The target is a histidine kinase-, DNA gyrase B-, and HSP90-like ATPase from Streptosporangiales.

Target sequence: MIGKIANGPASTCGGGLATGSTGGAADGGFAVALRRCLDEWSRRTGIAVETWALPAGEVPLRAARAVPAAIREALTLAGRETAAVSLVSVAVTGGAGGLRMTVSDNGAGLPVDESGPEVMAMRAAFAAVGGTISVRAVPGEGTTVTGVLPPRRPGRRRP

Starting minibinder sequence: SKRAEFIKDVFKLLDKIGDPRDLDEIIASAKKIIDIVMEAIFESFDEEEAKQIVDRAEKRVAEIDKEMDGASEEDKRKRVRELLKIIRFLLSAI

Structure prediction before any mutation:
């Protein structure tokens, strides 16, 4: 018997959250799907994940696309330090107006390869929807990824 | 502006922590900063998001106090580091 997911790999936050094949959110929507993805990653890696905030309601499509994609890459970076990382803290706040994402690990804070595939992918995911990514590593303390999606420009270009 | 002013004020408090006269006083100052940041979170986010963040922060501080409840200098330094991580995370989330 094959897998339970017809589309895309279930293990990716970016892929899994977008499919209609999930056990839906009766679904609770974005936050439930993201929490499920984080829980699976935590179970697979043995690294604890703390969620400090997730949006209570729906998020715009741009956030639903960019945030899971960027979190997957941030988790990949954290997972490379399995001996050093025991905790990842996640906050996603905002929603329809604008959004901020923070992913912080307690690892070694190794220098960030700005040209590495994970950092490039997370920056590209946010840039595609008008957002930005900041990555900061502090030696001995860990790495923090912050993503910002500003409010969608008001339709006020027509003064 | 208000966010920028708030972040500026928090950095002023963090500078005082960087000149340690007494680790107990530094720990108390870090907890005060966390309280200030948590109050600002209720002003900055919707009620549900703010409650999630504040509840987690309070739980994490309590865990730090319980797990690092030694009187040794090493334990006090660990508490300072962990409290500063909370402050940095909260400031990043604002």
């Amino acid at each position: 018997m094959i897998g339970k997911i017809a589309n895309g790999p279930a293990s990716t936050c970016g892929g899994g959250l977008a499919t209609g094949s999930t056990g839906g959110a009766a679904d609770g929507g974005f936050a439930v799907a993201l929490r499920r993805c984080l829980d699976e990653w935590s179970r697979r890696t043995g690294i604890a994940v703390e969620t400090w905030a997730l949006p209570a309601g729906e998020v715009p499509l741009r956030a639903a696309r960019a945030v899971p994609a960027a979190i997957r890459e941030a988790l990949t970076l954290a997972g490379r330090e399995t001996a050093a990382v025991s905790l990842v803290s996640v906050a996603v706040t905002g929603g329809a107006g604008g959004l901020r994402m923070t992913v912080s690990d307690n690892g070694a804070g190794l220098p960030v390869d700005e040209s590495g595939p994970e950092v490039m992918a997370m920056r590209a995911a946010f840039a595609a929807v008008g957002g930005t990514i900041s990555v900061r590593a502090v030696p001995g303390e860990g790495t923090t990824v912050t993503g910002v999606l500003p409010p969608r420009r008001p339709g006020r270009r027509r003064p | 502006s208000k966010r920028a002013e708030f972040i500026k004020d928090v950095f002023k408090l963090l500078d005082k922590i960087g000149d340690p006269r007494d680790l107990d006083e530094i720990i108390a100052s870090a907890k005060k900063i966390i309280d200030i940041v948590m109050e600002a979170i209720f002003e900055s986010f919707d009620e549900e998001e703010a409650k999630q963040i504040v509840d987690r922060a309070e739980k994490r501080v309590a865990e730090i106090d319980k797990e690092m409840d030694g009187a040794s200098e090493e334990d006090k330094r660990k508490r300072v580091r962990e409290l500063l991580k909370i402050i940095r995370f909260l400031l990043s989330a604002i």

All structures and binding effects described here are computational predictions, not measurements.

## Mutant 1: R3K/E49S

Binder R3, in helix 1, lies near the like-charged target R100. Binder E49, in helix 3, rests against target T93 and hydrogen-bonds to the G94 backbone. Predicted binding is essentially unchanged, and the starting sequence remains the working design. K3 makes no lasting contact, while S49 keeps T93 but loses the hydrogen bond, so small gains and losses may cancel.

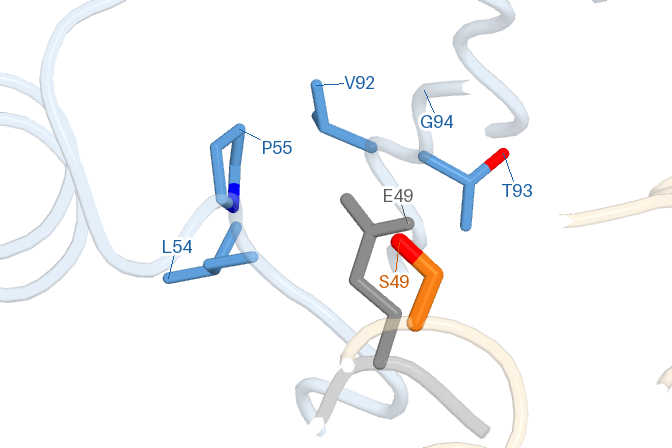
E49S near target T93 and G94, with the old side chain gray, the new one orange and target residues blue. In every panel, a dashed line is a polar contact in that particular model; only those that persist from model to model count as bonds in the text.

## Mutant 2: Q52V/R56E/F89W/I94V

In the binder, Q52 contacts target A53, R56 meets target W52 and salt-bridges to E50, and the I94 backbone bonds to target R100. Binder F89, in helix 4, covers a strand surface formed by target W52, S89, V90, A91, T102 and S104. The mutant ranks far lower and is dropped. It cannot be placed reliably on the target. Repulsion from E50 and an oversized ring at binder position 89 are both plausible causes.

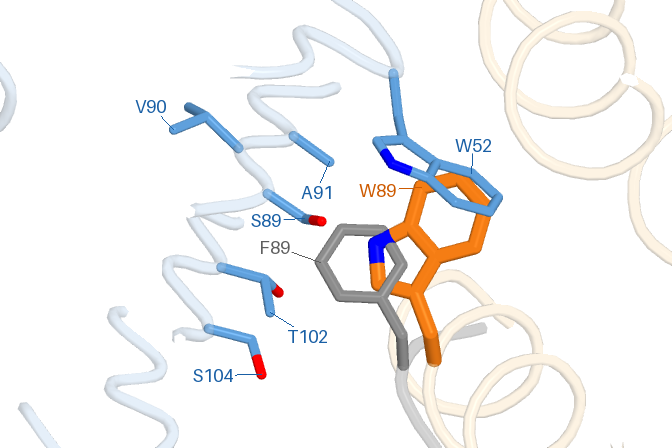
F89W, overlaid on the earlier design's pose, with target W52, A91, T102 and S104.

## Mutant 3: R3Q/R56F

These mutations replace the binder arginine near target R100 and the one contacting target E50 and W52. The pair is predicted to bind far worse and is discarded. F56 still meets both residues, without the salt bridge, and target W52 loses binder I53 while gaining I86. A rigid ring may disturb the fit around W52, although R3Q could contribute.

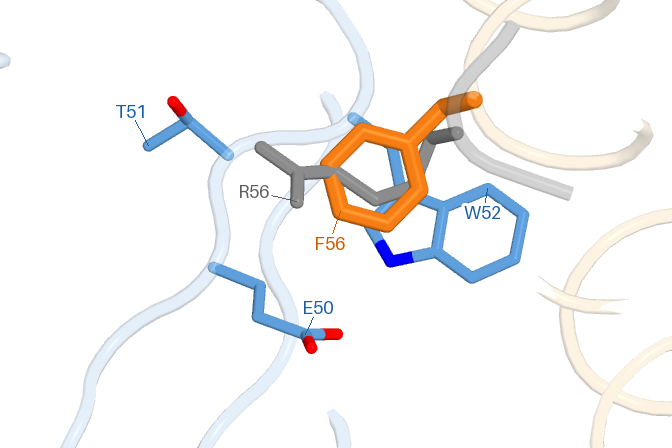
R56F beside target E50, T51 and W52.

## Mutant 4: I53V/K85Q

Binder I53, in helix 3, lies against target W52 and A53 and shares a backbone hydrogen bond with W52. Binder K85, in helix 4, contacts target E141. The modelled interface improves, and this becomes the working design. V53 retains only its packing against W52, and Q85 grazes target N106 and E141. Binder R60 and I86 now reach target E50 and W52, respectively, while binder S92 loses its bond to T102. The smaller valine may let the helices settle differently, but neither mutation is tested alone.

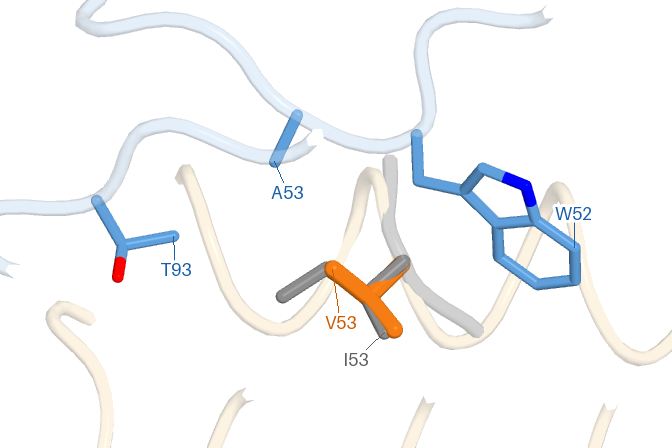
I53V with target W52, A53 and T93.

## Mutant 5: R3V/R56N/F89H/I94F

Binder R3 and I94 lie near target R100, and binder F89 covers the strand surface. Binder R56 contacts target E50, W52 and the T51 backbone. Predicted binding is sharply reduced, so the working design stands. No dependable bound arrangement emerges. A smaller, more polar ring at position 89 may cover the strands poorly, though three other mutations cloud that inference.

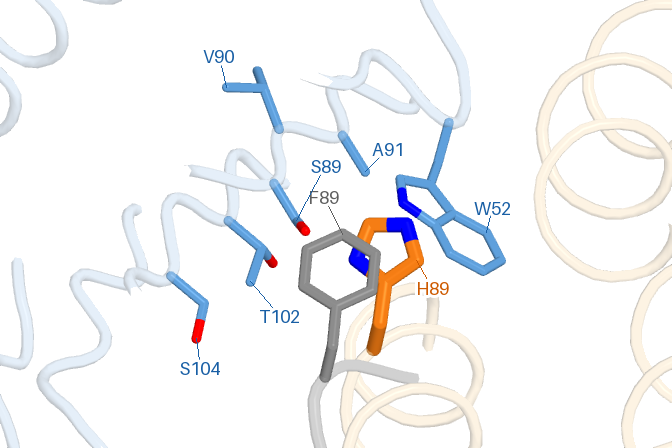
F89H, overlaid on the earlier design's pose, among target W52, A91, T102 and S104.

## Mutant 6: E49A/F89K

Alanine replaces the binder glutamate touching target T93 and G94, and lysine replaces the ring beside target W52 and A91. The combination is expected to hurt greatly and is not kept. The binder's placement is too uncertain to assign contacts. Burying a charge against these nonpolar side chains is a likely penalty.

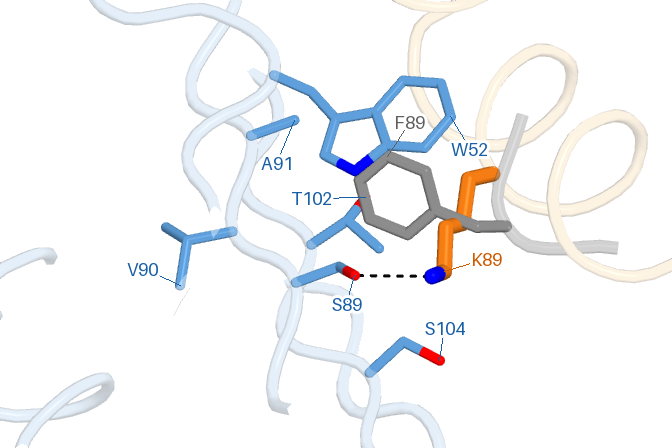
F89K with target W52, S89, A91 and T102.

## Mutant 7: Q52F/Q85S

Binder Q52 contacts target A53 and hydrogen-bonds to the L54 backbone, while binder Q85 skims target N106 and E141. This mutant ranks lower and is set aside. F52 only brushes target T51 and W52, and S85 scarcely reaches E141. Binder E49 and R56 also lose packing against target T93 and E50. Phenylalanine cannot reproduce glutamine's side-chain hydrogen bonding, which may loosen helix 3.

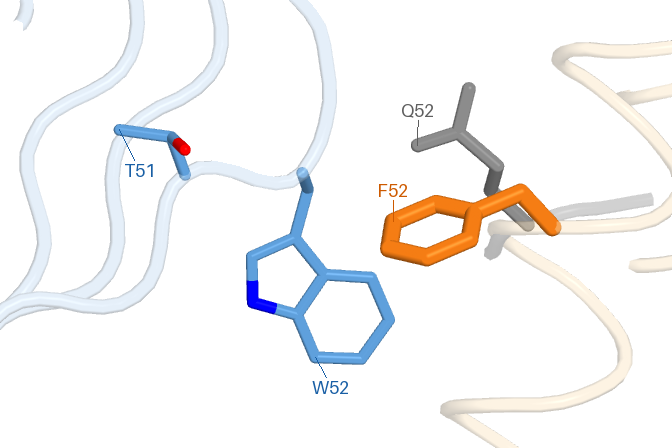
Q52F near target T51 and W52, with the old binder overlaid on the new pose.

## Mutant 8: D46N/R60A/F89Q/A93I

Binder loop residue D46 has no stable partner, and binder R60 salt-bridges to target E50. In helix 4, F89 covers the strands and A93 lightly touches target R100 and T102. The modelled interface deteriorates severely, and the mutations are rejected. N46 and A60 make no steady contact. Q89 keeps target W52 and hydrogen-bonds to S104, while I93 meets target W52 and A91. These contacts apparently cannot replace the broad aromatic coverage and the salt bridge.

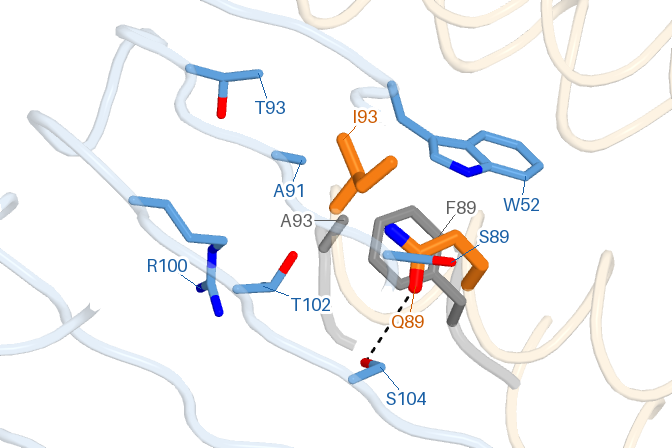
F89Q/A93I facing target W52, A91, T102 and S104.

## Mutant 9: R3K/A93F

Binder R3 and A93 both sit near target R100, with A93 also grazing T102. Far worse binding is predicted, and the working design is retained. F93 lies on target A91 and T93. Helix 4 gains contacts at target N106 and E141, but binder R56 and R60 lose packing against E50, as L90 does against W52. Because R3K is tolerated in mutant 1, the likelier cause is the bulky F93 shifting the binder.

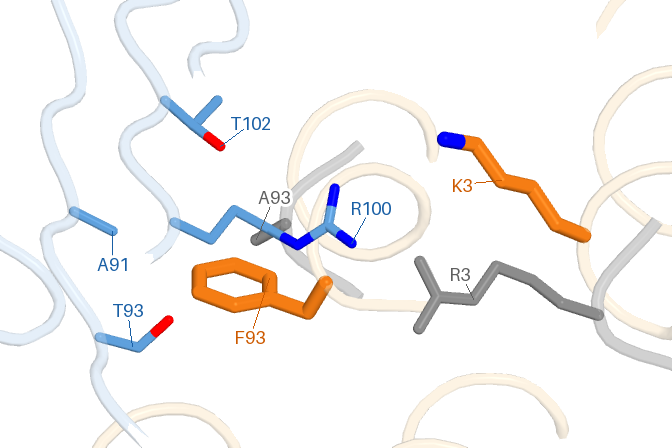
A93F/R3K with target A91, T93, R100 and T102.

## Mutant 10: F45T/D46T

In the binder loop before helix 3, F45 rests on target T93 and D46 has no regular contact. The ranking hardly moves, and neither mutation is carried forward. T45 still meets T93, and T46 brushes target G94 and G95, suggesting that this contact does not require an aromatic ring.

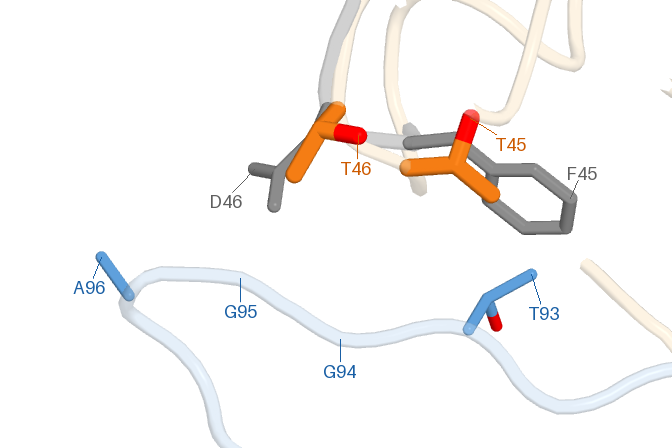
F45T/D46T beside target T93, G94 and G95.

## Mutant 11: E48K/A57V

Along binder helix 3, E48 just reaches target A56, and A57 sits against target W52. With predicted binding about unchanged, the working design stays. K48 contacts A56 more fully and V57 keeps W52, but binder R60 loses its packing against target E50. The gain and loss may offset each other.

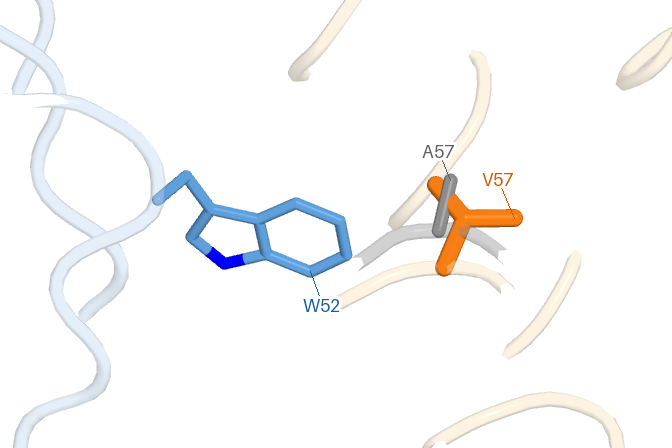
A57V next to target W52.

## Mutant 12: R3E/D46P/Q52N/R88M

Binder R3 is near target R100, and binder D46 lacks a steady partner. Binder Q52 holds target A53 and L54, while binder R88 salt-bridges to target E141. The mutant is predicted to bind worse and is not adopted. E3 and M88 make no lasting contact, and P46 and N52 only graze target G94 and W52. Binder R81 takes over the E141 salt bridge, which may not compensate for the contacts lost at positions 52 and 88.

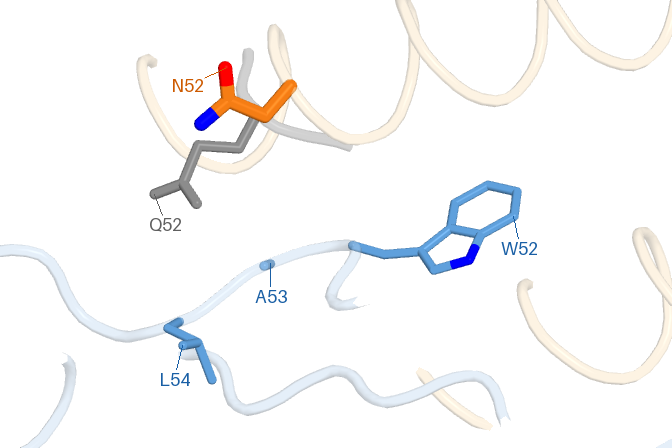
Q52N with target W52, A53 and L54.

## Mutant 13: E48F/Q52P/A57I/I94Q

Binder E48 and I94 lightly touch target A56 and R100, respectively. Binder Q52 engages target A53 and L54, and binder A57 adjoins target W52. The set ranks far lower and is abandoned. No trustworthy complex is obtained. Proline may distort helix 3 and isoleucine may crowd W52, but these effects cannot be separated.

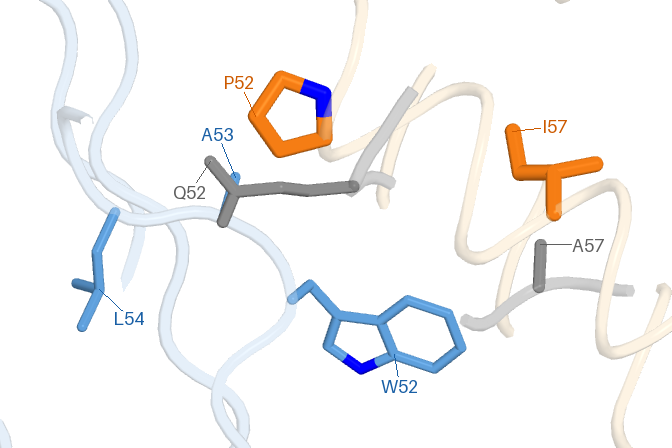
Q52P/A57I alongside target W52, A53 and L54.

## Mutant 14: D46E/R88Q/L90V/S92N

Binder D46 has no persistent contact. In helix 4, R88 pairs with target E141, L90 leans on target W52, and the S92 backbone bonds to target R100. Predicted binding is reduced, leaving the working design in place. Q88 loses E141 and V90 hardly reaches W52, although N92 adds a backbone bond to target T102. Contacts around target T93 and G94 also rearrange. The lost salt bridge and thinner nonpolar packing probably outweigh the additions.

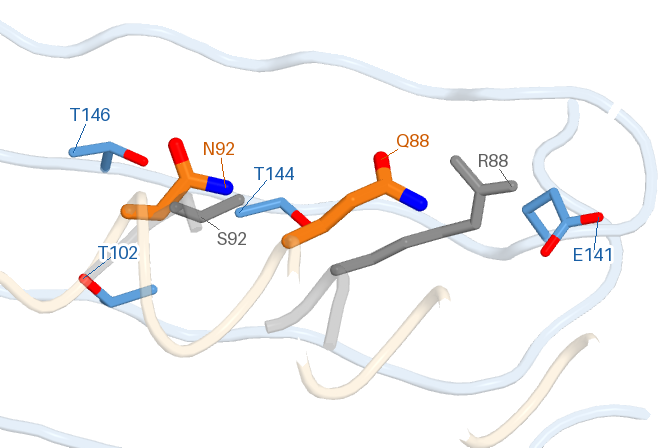
S92N/R88Q with target T102, E141, T144 and T146.

## Mutant 15: E49S/R81H

Binder E49 contacts target T93 and the G94 backbone, whereas binder R81, in helix 4, has no stable partner. These mutations are expected to help, and both enter the working design. S49 preserves both contacts, and H81 lightly touches target E141. Binder D46 now lies against G94 with a backbone-to-backbone hydrogen bond, and the binder A93 backbone bonds to target R100. Serine may let the loops approach more closely, though E49S brings no gain in the different context of mutant 1.

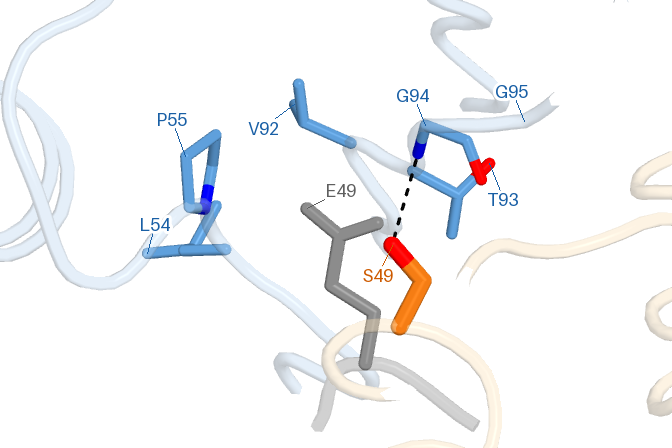
E49S among target P55, T93, G94 and G95.

## Mutant 16: D22L/F45L/R56M/S92A

Binder D22, in helix 2, makes no steady contact, F45 rests on target T93, and the S92 backbone bonds to target R100. Binder R56 contacts target W52, salt-bridges to E50 and bonds to the T51 backbone. The mutant ranks higher and becomes the working design. L22 remains uninvolved, L45 and A92 keep their predecessors' contacts, and M56 retains only W52. Binder F11 gains target V138, and binder L14 and H81 engage target E141, while binder A93 loses R100 and T102. The salt bridge from position 56 thus appears dispensable here. Flexible methionine may suit W52, but no single mutation can be credited.

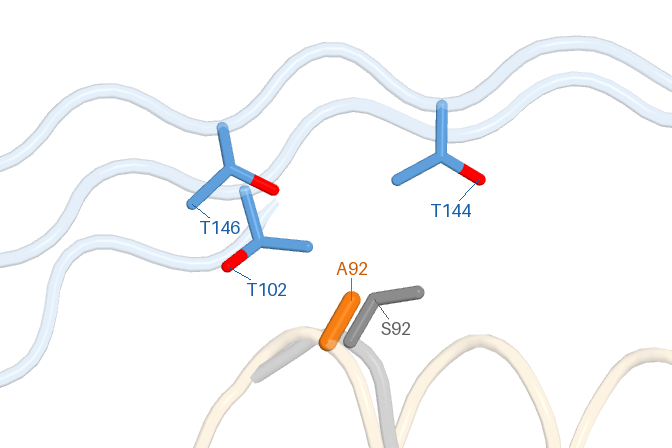
S92A near target T102, T144 and T146.

## Mutant 17: V53T/A57G

Binder V53 now only skims target W52, A53 and T93, while binder A57 sits against W52. The modelled interface is neither clearly better nor worse, and the mutations are not retained. T53 makes the same light contacts, G57 scarcely touches W52, and binder L14 loses target E141. The contacts do not explain why these losses cost so little.

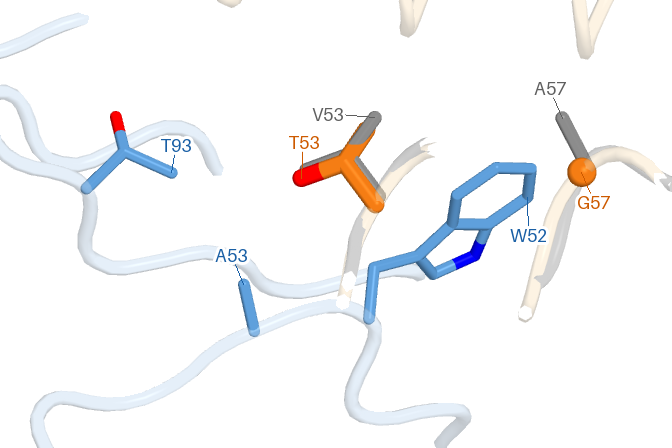
V53T/A57G with target W52, A53 and T93.

## The final design and what the predictions favor

The best design is mutant 16, which carries D22L/F45L/E49S/I53V/R56M/R81H/K85Q/S92A. It is predicted to bind far better than the starting design, and its interface is modelled with confidence.

Final sequence: SKRAEFIKDVFKLLDKIGDPRLLDEIIASAKKIIDIVMEAIFESLDEESAKQVVDMAEKRVAEIDKEMDGASEEDKRKRVHELLQIIRFLLAAI

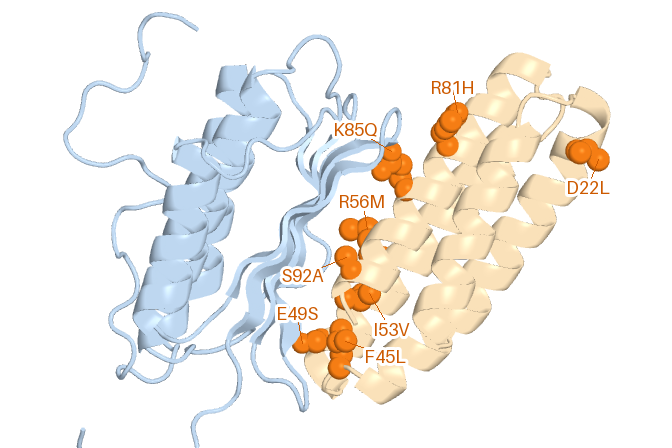
The final complex, with the target pale blue, the binder pale orange and side chains that differ from the start as orange spheres.

The predictions favor nonpolar packing around target W52, supplied by binder M56, A57, I86, F89 and L90. F89 also spans the neighboring strands, and every mutant replacing it ranks far lower, although each carries other mutations too.

Around this center, the favored contacts are largely polar. Binder Q52 bonds to the target L54 backbone, and binder D46 and the small S49 hold target G94. Binder R60 pairs with target E50, while binder H81, Q85 and R88 hydrogen-bond to target E141. The binder backbone at positions 92 and 94 engages target R100. Binder positions 45, 48, 53 and 57 tolerate some variation.

Judging from combined mutations, the predictions favor keeping binder F89, Q52, R60, R88 and L90, with a small residue at 93 and a flexible nonpolar one at 56. They disfavor added bulk at 93, phenylalanine, glutamate or asparagine at 56, proline at 52, and any larger, polar or charged substitute for F89.